# Mutations in a nanobody designed against a tail assembly chaperone

The target, a tail assembly chaperone: MRGQINLSLSDGKVIPLRFCTWSLKRFCKLQGIGPTQIGDALSGEDALDAIINLVRSAAEYPFYKEGKMPDFKEVDVCDWIDDMGGISSDKFKDIMAALSDSMNSGIEQPQTTSTEDGEVKKN

The starting nanobody, numbered sequentially like the target: DVQLVESGGGLVQAGGSLRVSCAASGRTFSISGMGWFRQAPGKEREFVAAINLRNGKTYYADSVKGRFTISRDSAKNTVYLQMNSLKPEDTAVYYCAAMRQFLGLLSSFEVLYNYWGQGTQVTVSS

This is the structural model for those sequences.
């Protein structure tokens, strides 16, 4: 499933993550930005907040799809990142691979391009 | 539809300097970030540096901060890596890469790069 990955924590808890159009929209809402500003948010003084909200939005998706409230707080997302060994860990690389897979499946390039097209890089 | 060609690799003595270049061609309007990765024999490819092509902001691996500088010539879609104070552990094949949407601090993750060059060898003799 594109953009899907399960994060296994050291205590055995499993956190499903989904990168998709919904989670990108949610990320922008959490950051208070529009889609054309995503790269800037990840580049600015608040880049760590943006990284946290990127993971958070993906983790919120399964709850919202079922009409439920998420059962975790922002600090829990930070704890998950620490548990996996931080953003340089192999587990975080797997999360980035899921993000890449989602971006290459057609939720790309929110800026300027009216007809997209180039190539769909993904696969 | 974006092609990346590296140049400028070679042999240099420890303590010396070398500049490598990466020229992008094709549908270059579709990329907003470029970066350098390197792979030493027997090791995994690792991030070196990246640059946001729209605003020029740069990012570096800790192992090269203060010694390497990434820069751009926006008129020619060319990115440079100036490597100073070279050490034998800098010996590697250096790869240029480009991404459609530059993602700031996430630019260190090679899986997010859409286009790759063939690589250029840099050898630092002791």

All structures and binding changes described here were predicted, and none was measured.

1. N55Y with L103I lowered predicted affinity relative to the starting design, the first reference. Binder N55 in CDR2 had only grazed target D40, whereas L103 in CDR3 lay against target L42 and M103. Branching nearer the backbone may have spoiled that fit, but the variant could not be placed reliably.

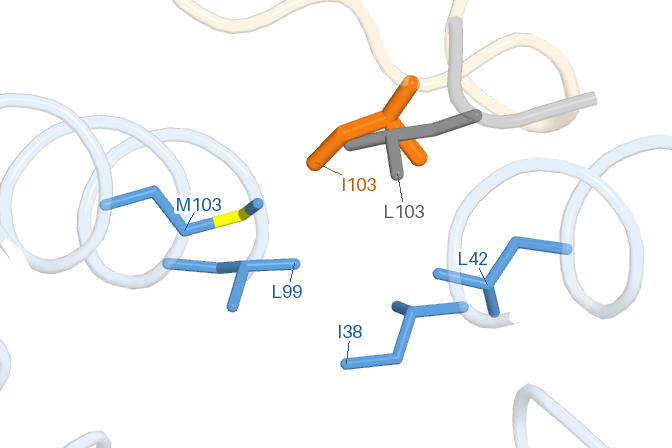
L103I near target L42, L99 and M103, with the old side chain gray, the new one orange and target residues blue. Dashes in these pictures mark polar contacts in a single prediction; the text counts only contacts that most of the models share.

2. Y59L and F102L together were expected to hurt. Binder Y59 had rested on target S43 and hydrogen-bonded to it, while binder F102 skimmed target G39 and S43. A leucine side chain cannot make that bond, a possible cost, though no dependable complex emerged to show it.

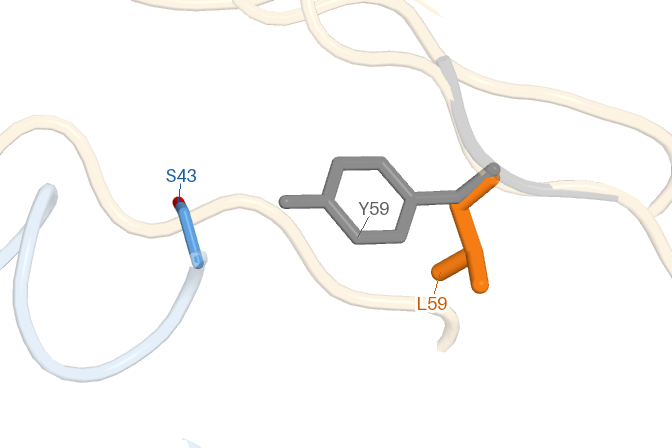
Y59L beside target S43, overlaid on the reference pose.

3. With Y59S and L112W, predicted affinity fell. Serine kept a hydroxyl but probably lacked the reach to target S43, and tryptophan may have been too bulky where binder L112 had met target L99 and S100. The new contacts were uncertain.

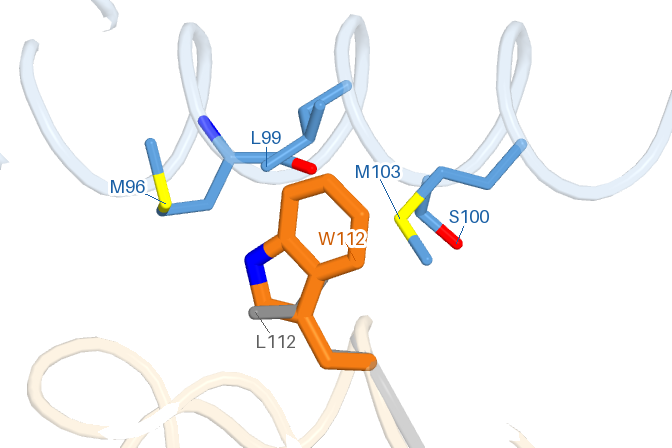
L112W among target M96, L99, S100 and M103, overlaid on the reference pose.

4. The combination of S30R, R100Y and G104S was predicted to hurt binding. Binder S30 had made no consistent contact, R100 had brushed target V120 and K121, and binder G104 had just reached target G39, L42 and S43. Such marginal contacts did not explain the loss, and the variant's pose was unresolved.

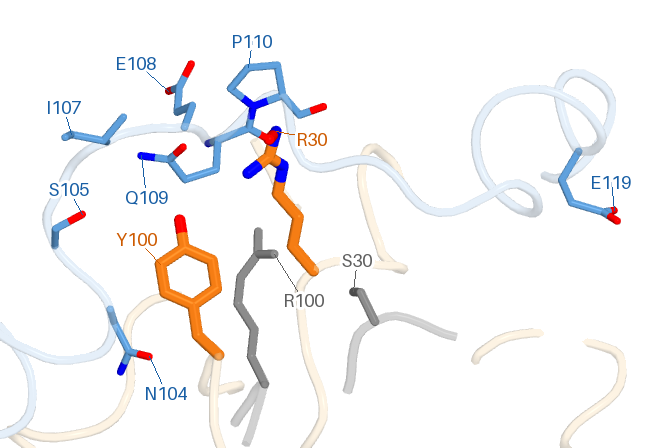
R100Y and S30R with target N104, I107, E108 and their neighbors.

5. R100L, Q101R and F109D gave far lower predicted affinity. Binder Q101 had leaned on target M103, and binder F109 on target F92, K93 and M96. Putting charges against these largely nonpolar surfaces was plausibly costly, although there was no trustworthy pose to inspect.

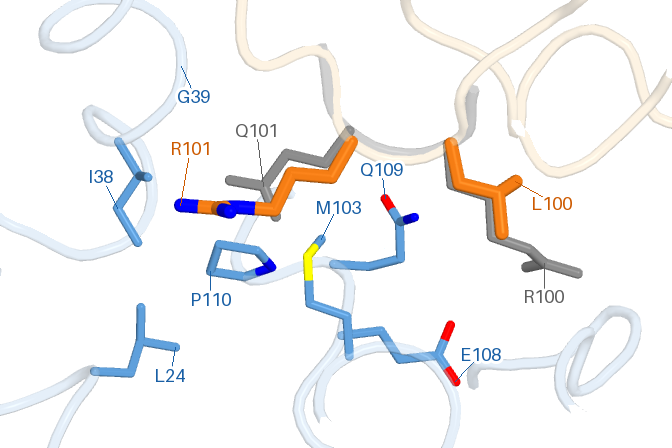
Q101R and R100L near target I38, M103 and E108, overlaid on the reference pose.

6. Predicted affinity dropped with R100L, L106I and F109M. Binder L106 had nestled against target L42, I51 and M96, sharing the last with binder F109. Both positions stayed hydrophobic, yet no clear binding mode appeared. Shape may have mattered there, or the loss of the binder's arginine may have contributed.

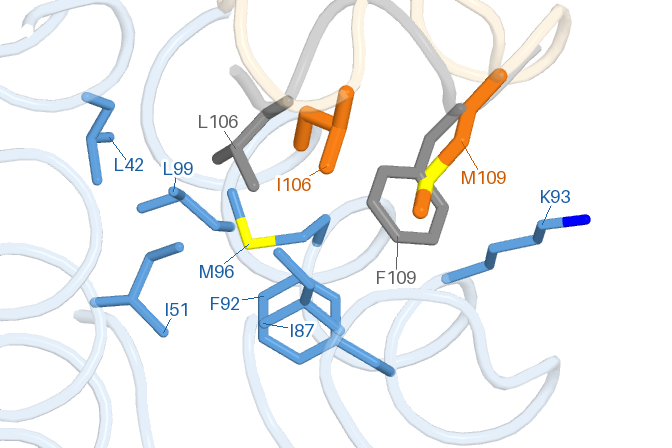
L106I and F109M with target L42, I51, F92, K93 and M96.

7. Q101F, L103F and L106F raised predicted affinity, and this variant became the reference. Each ring kept its predecessor's partners and found more. Binder F101 added target N104 and I107; binder F103 added target G39, M96 and L99; and binder F106 added target I87 and F92. The larger side chains probably covered this mostly hydrophobic, helical surface more fully, though none could be credited alone. The nanobody also shifted, gaining a backbone hydrogen bond from its G104 to target S43. In exchange, binder Y59 lost its bond to that serine, and binder F109 and V111 came away from target F92 and M96, respectively.

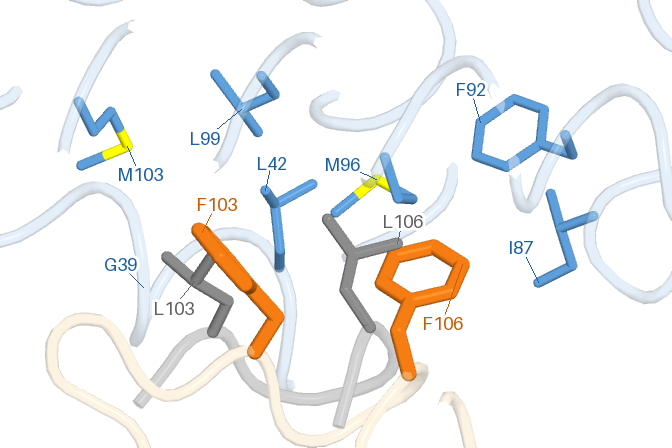
L106F and L103F among target L42, I87, F92, M96, L99 and M103.

8. F103W, L105N and F109W were expected to hurt. Binder W103 traded target G39 for S100, and binder W109 reached target F92. Binder L105 had touched target L42 and A47 and made a backbone-to-backbone hydrogen bond with L42, whereas asparagine merely lay against target S43. The binder also lost G104's bond to target S43 and F106's contact with target I87, suggesting a less well seated loop.

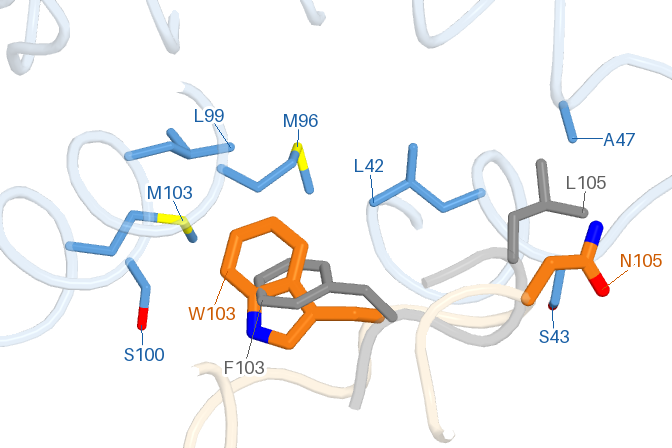
F103W and L105N with target L42, S43, A47, M96 and S100.

9. Pairing F102Q with N114H lowered predicted affinity. Binder position 102 still only grazed target G39, and the histidine lost the asparagine's light touch on target N104. The cost may have been indirect: binder F103 left target G39 and L42 while picking up S100, and binder G104 no longer bonded to target S43.

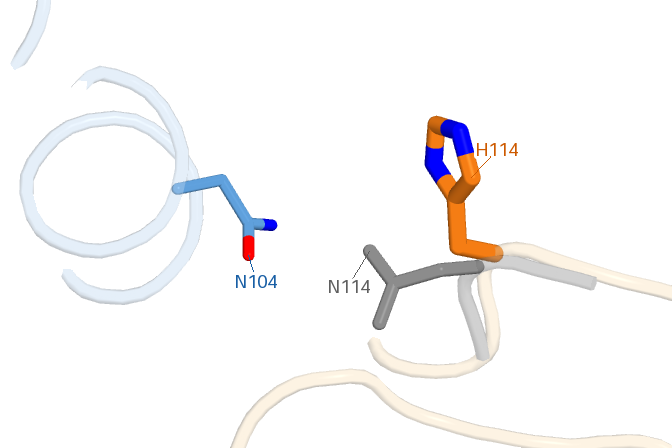
N114H near target N104.

10. For F101W with F106I, predicted affinity was much lower. Isoleucine probably could not span the target patch of L42, I51, I87, F92 and M96 that binder F106 had covered. Tryptophan may also have crowded target M103, N104 and I107. With no credible pose, both explanations remained open.

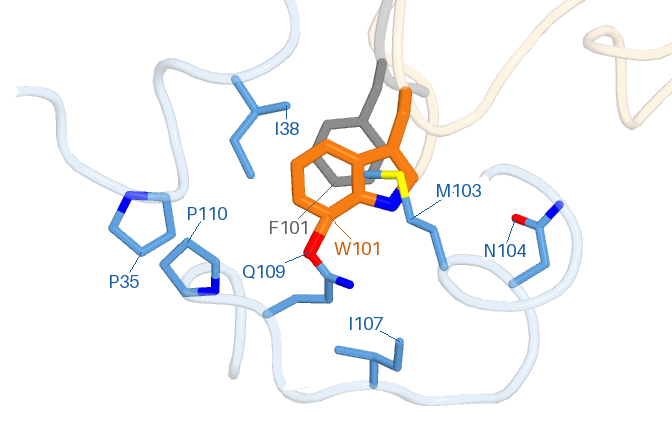
F101W near target I38, M103, N104 and I107.

11. K57G plus F102L was predicted to weaken binding. Glycine removed binder K57's faint contact with target S43 and G44, while leucine skimmed target G39 much as phenylalanine had. The nanobody moved on the target, but the contacts offered no clear cause.

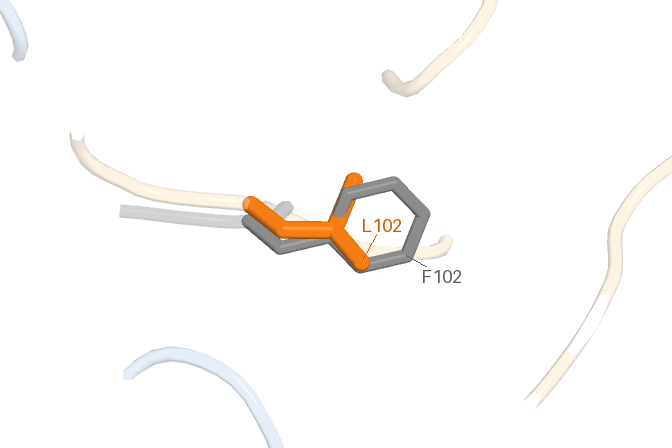
F102L, with no target residue close enough to be drawn.

12. F102L, L105F and F106L were expected to hurt badly. Returning binder position 106 to leucine presumably gave up the reach to target I87 and F92. A ring in place of binder L105 may also have fitted poorly by target A47 and strained the backbone bond to target L42. The variant's placement was too uncertain to tell.

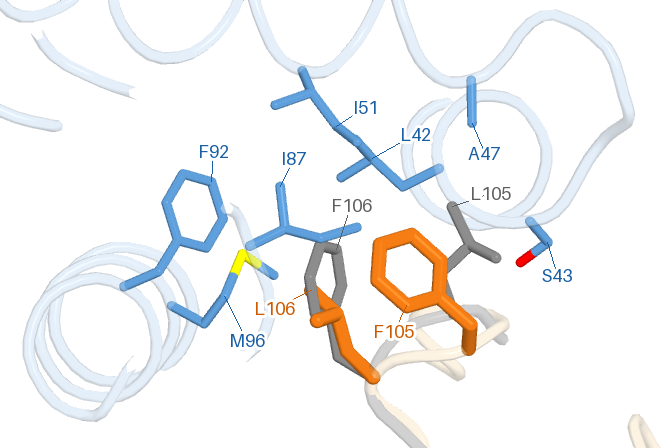
L105F and F106L with target L42, A47, I51, I87 and F92, overlaid on the reference pose.

13. N52D and M99A gave higher predicted affinity, and both were carried forward. The contacts did not account for this. Binder N52 had lightly touched target D40, so the aspartate brought two negative charges close together, normally a penalty. Binder position 99 made no consistent contact before or after. Alanine might have helped CDR3 settle, but neither mutation was tried alone.

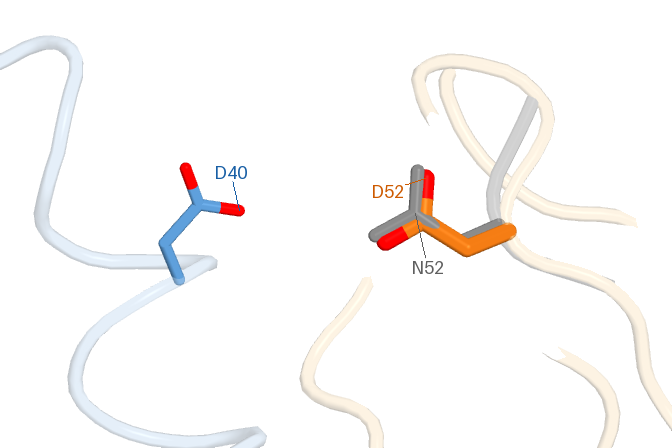
N52D beside target D40.

14. With F102M and G104I, predicted affinity went down. Methionine stayed at the fringe by target G39, while isoleucine rested on target S43 without glycine's backbone hydrogen bond. Next door, binder L105 lost its backbone bond to target L42 and its contact with target A47, although binder N55 gained a hydrogen bond to target D40. The branched side chain may have disfavored a loop conformation that glycine allowed.

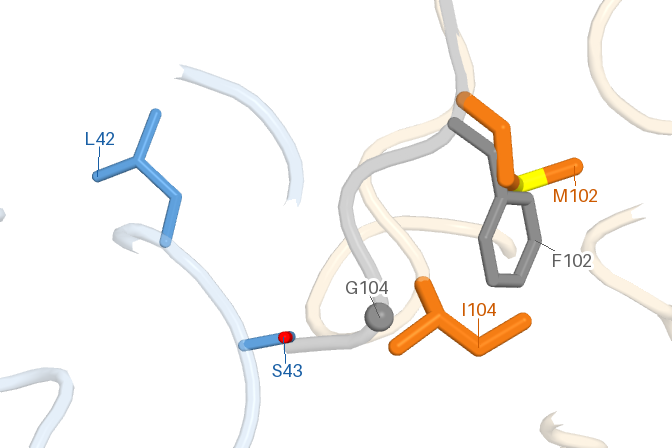
G104I and F102M with target L42 and S43.

15. S32D and E110D were expected to help, and both entered the reference. Binder E110 had lacked a stable partner, but the shorter aspartate formed a salt bridge with target K93, against which binder V111 now also rested. Since the charge at 110 was unchanged, better placement of the carboxylate seemed a likely reason. Binder position 32 made no lasting contact either way, though its added charge could have contributed.

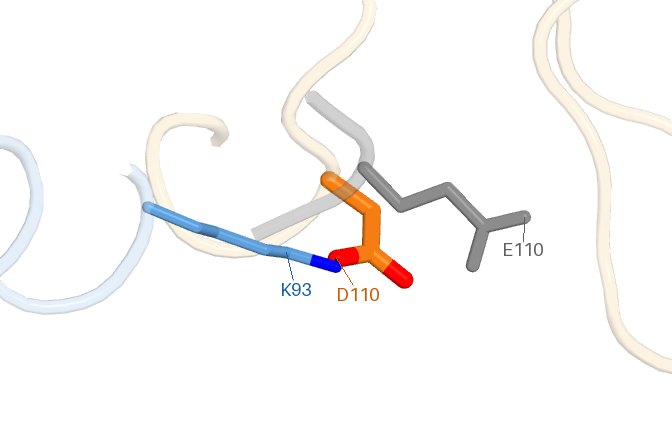
E110D beside target K93.

16. N55S, F101L and F109M sharply lowered predicted affinity. Binder N55 had only brushed target D40, but binder F101 had covered target M103, N104 and I107, and binder F109 had lain on target K93 and M96. Losing both flat rings was a plausible cause, although the new complex could not be modelled with confidence.

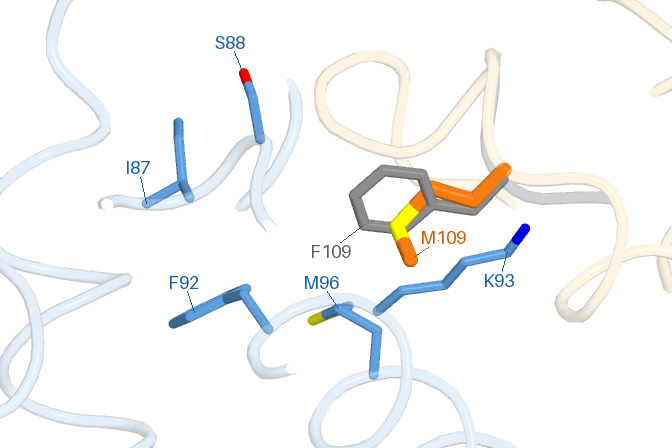
F109M near target F92, K93 and M96, overlaid on the reference pose.

The best design was variant 15, carrying S32D, N52D, M99A, Q101F, L103F, L106F and E110D. Its predicted affinity was far higher than the starting design's, and its interface was modelled with moderate confidence.

Its sequence: DVQLVESGGGLVQAGGSLRVSCAASGRTFSIDGMGWFRQAPGKEREFVAAIDLRNGKTYYADSVKGRFTISRDSAKNTVYLQMNSLKPEDTAVYYCAAARFFFGLFSSFDVLYNYWGQGTQVTVSS

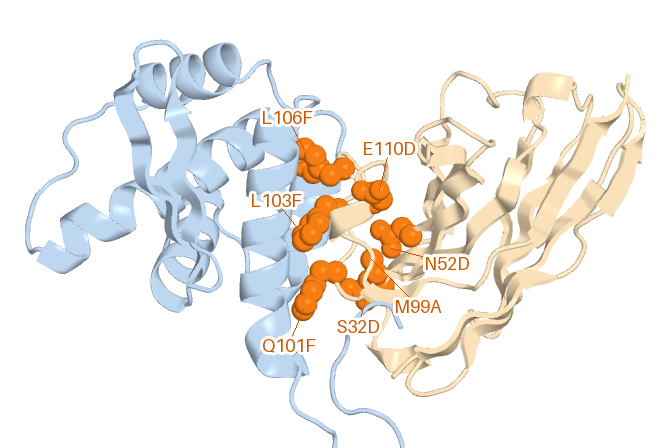
The final complex, with the target pale blue, the binder pale orange and the side chains that differ from the start as orange spheres.

Overall, the predictions favored a CDR3 that spread phenylalanines across the target's hydrophobic helical face: binder F101 on target M103 and I107, binder F103 and F106 around target L42 and M96, and binder F109 on target K93 and M96. Binder V111 and L112 extended this packing, while G104 and L105 made backbone hydrogen bonds to target S43 and L42. Polar partners completed the site, with binder D110 paired with target K93, binder R54 with target D40, and binder R100 with target N104.

The predictions argued against replacing those phenylalanines with aliphatic residues or tryptophan, putting charge on the nonpolar face, or altering binder G104 and L105. Because every variant combined mutations, these preferences for individual positions remained inferences.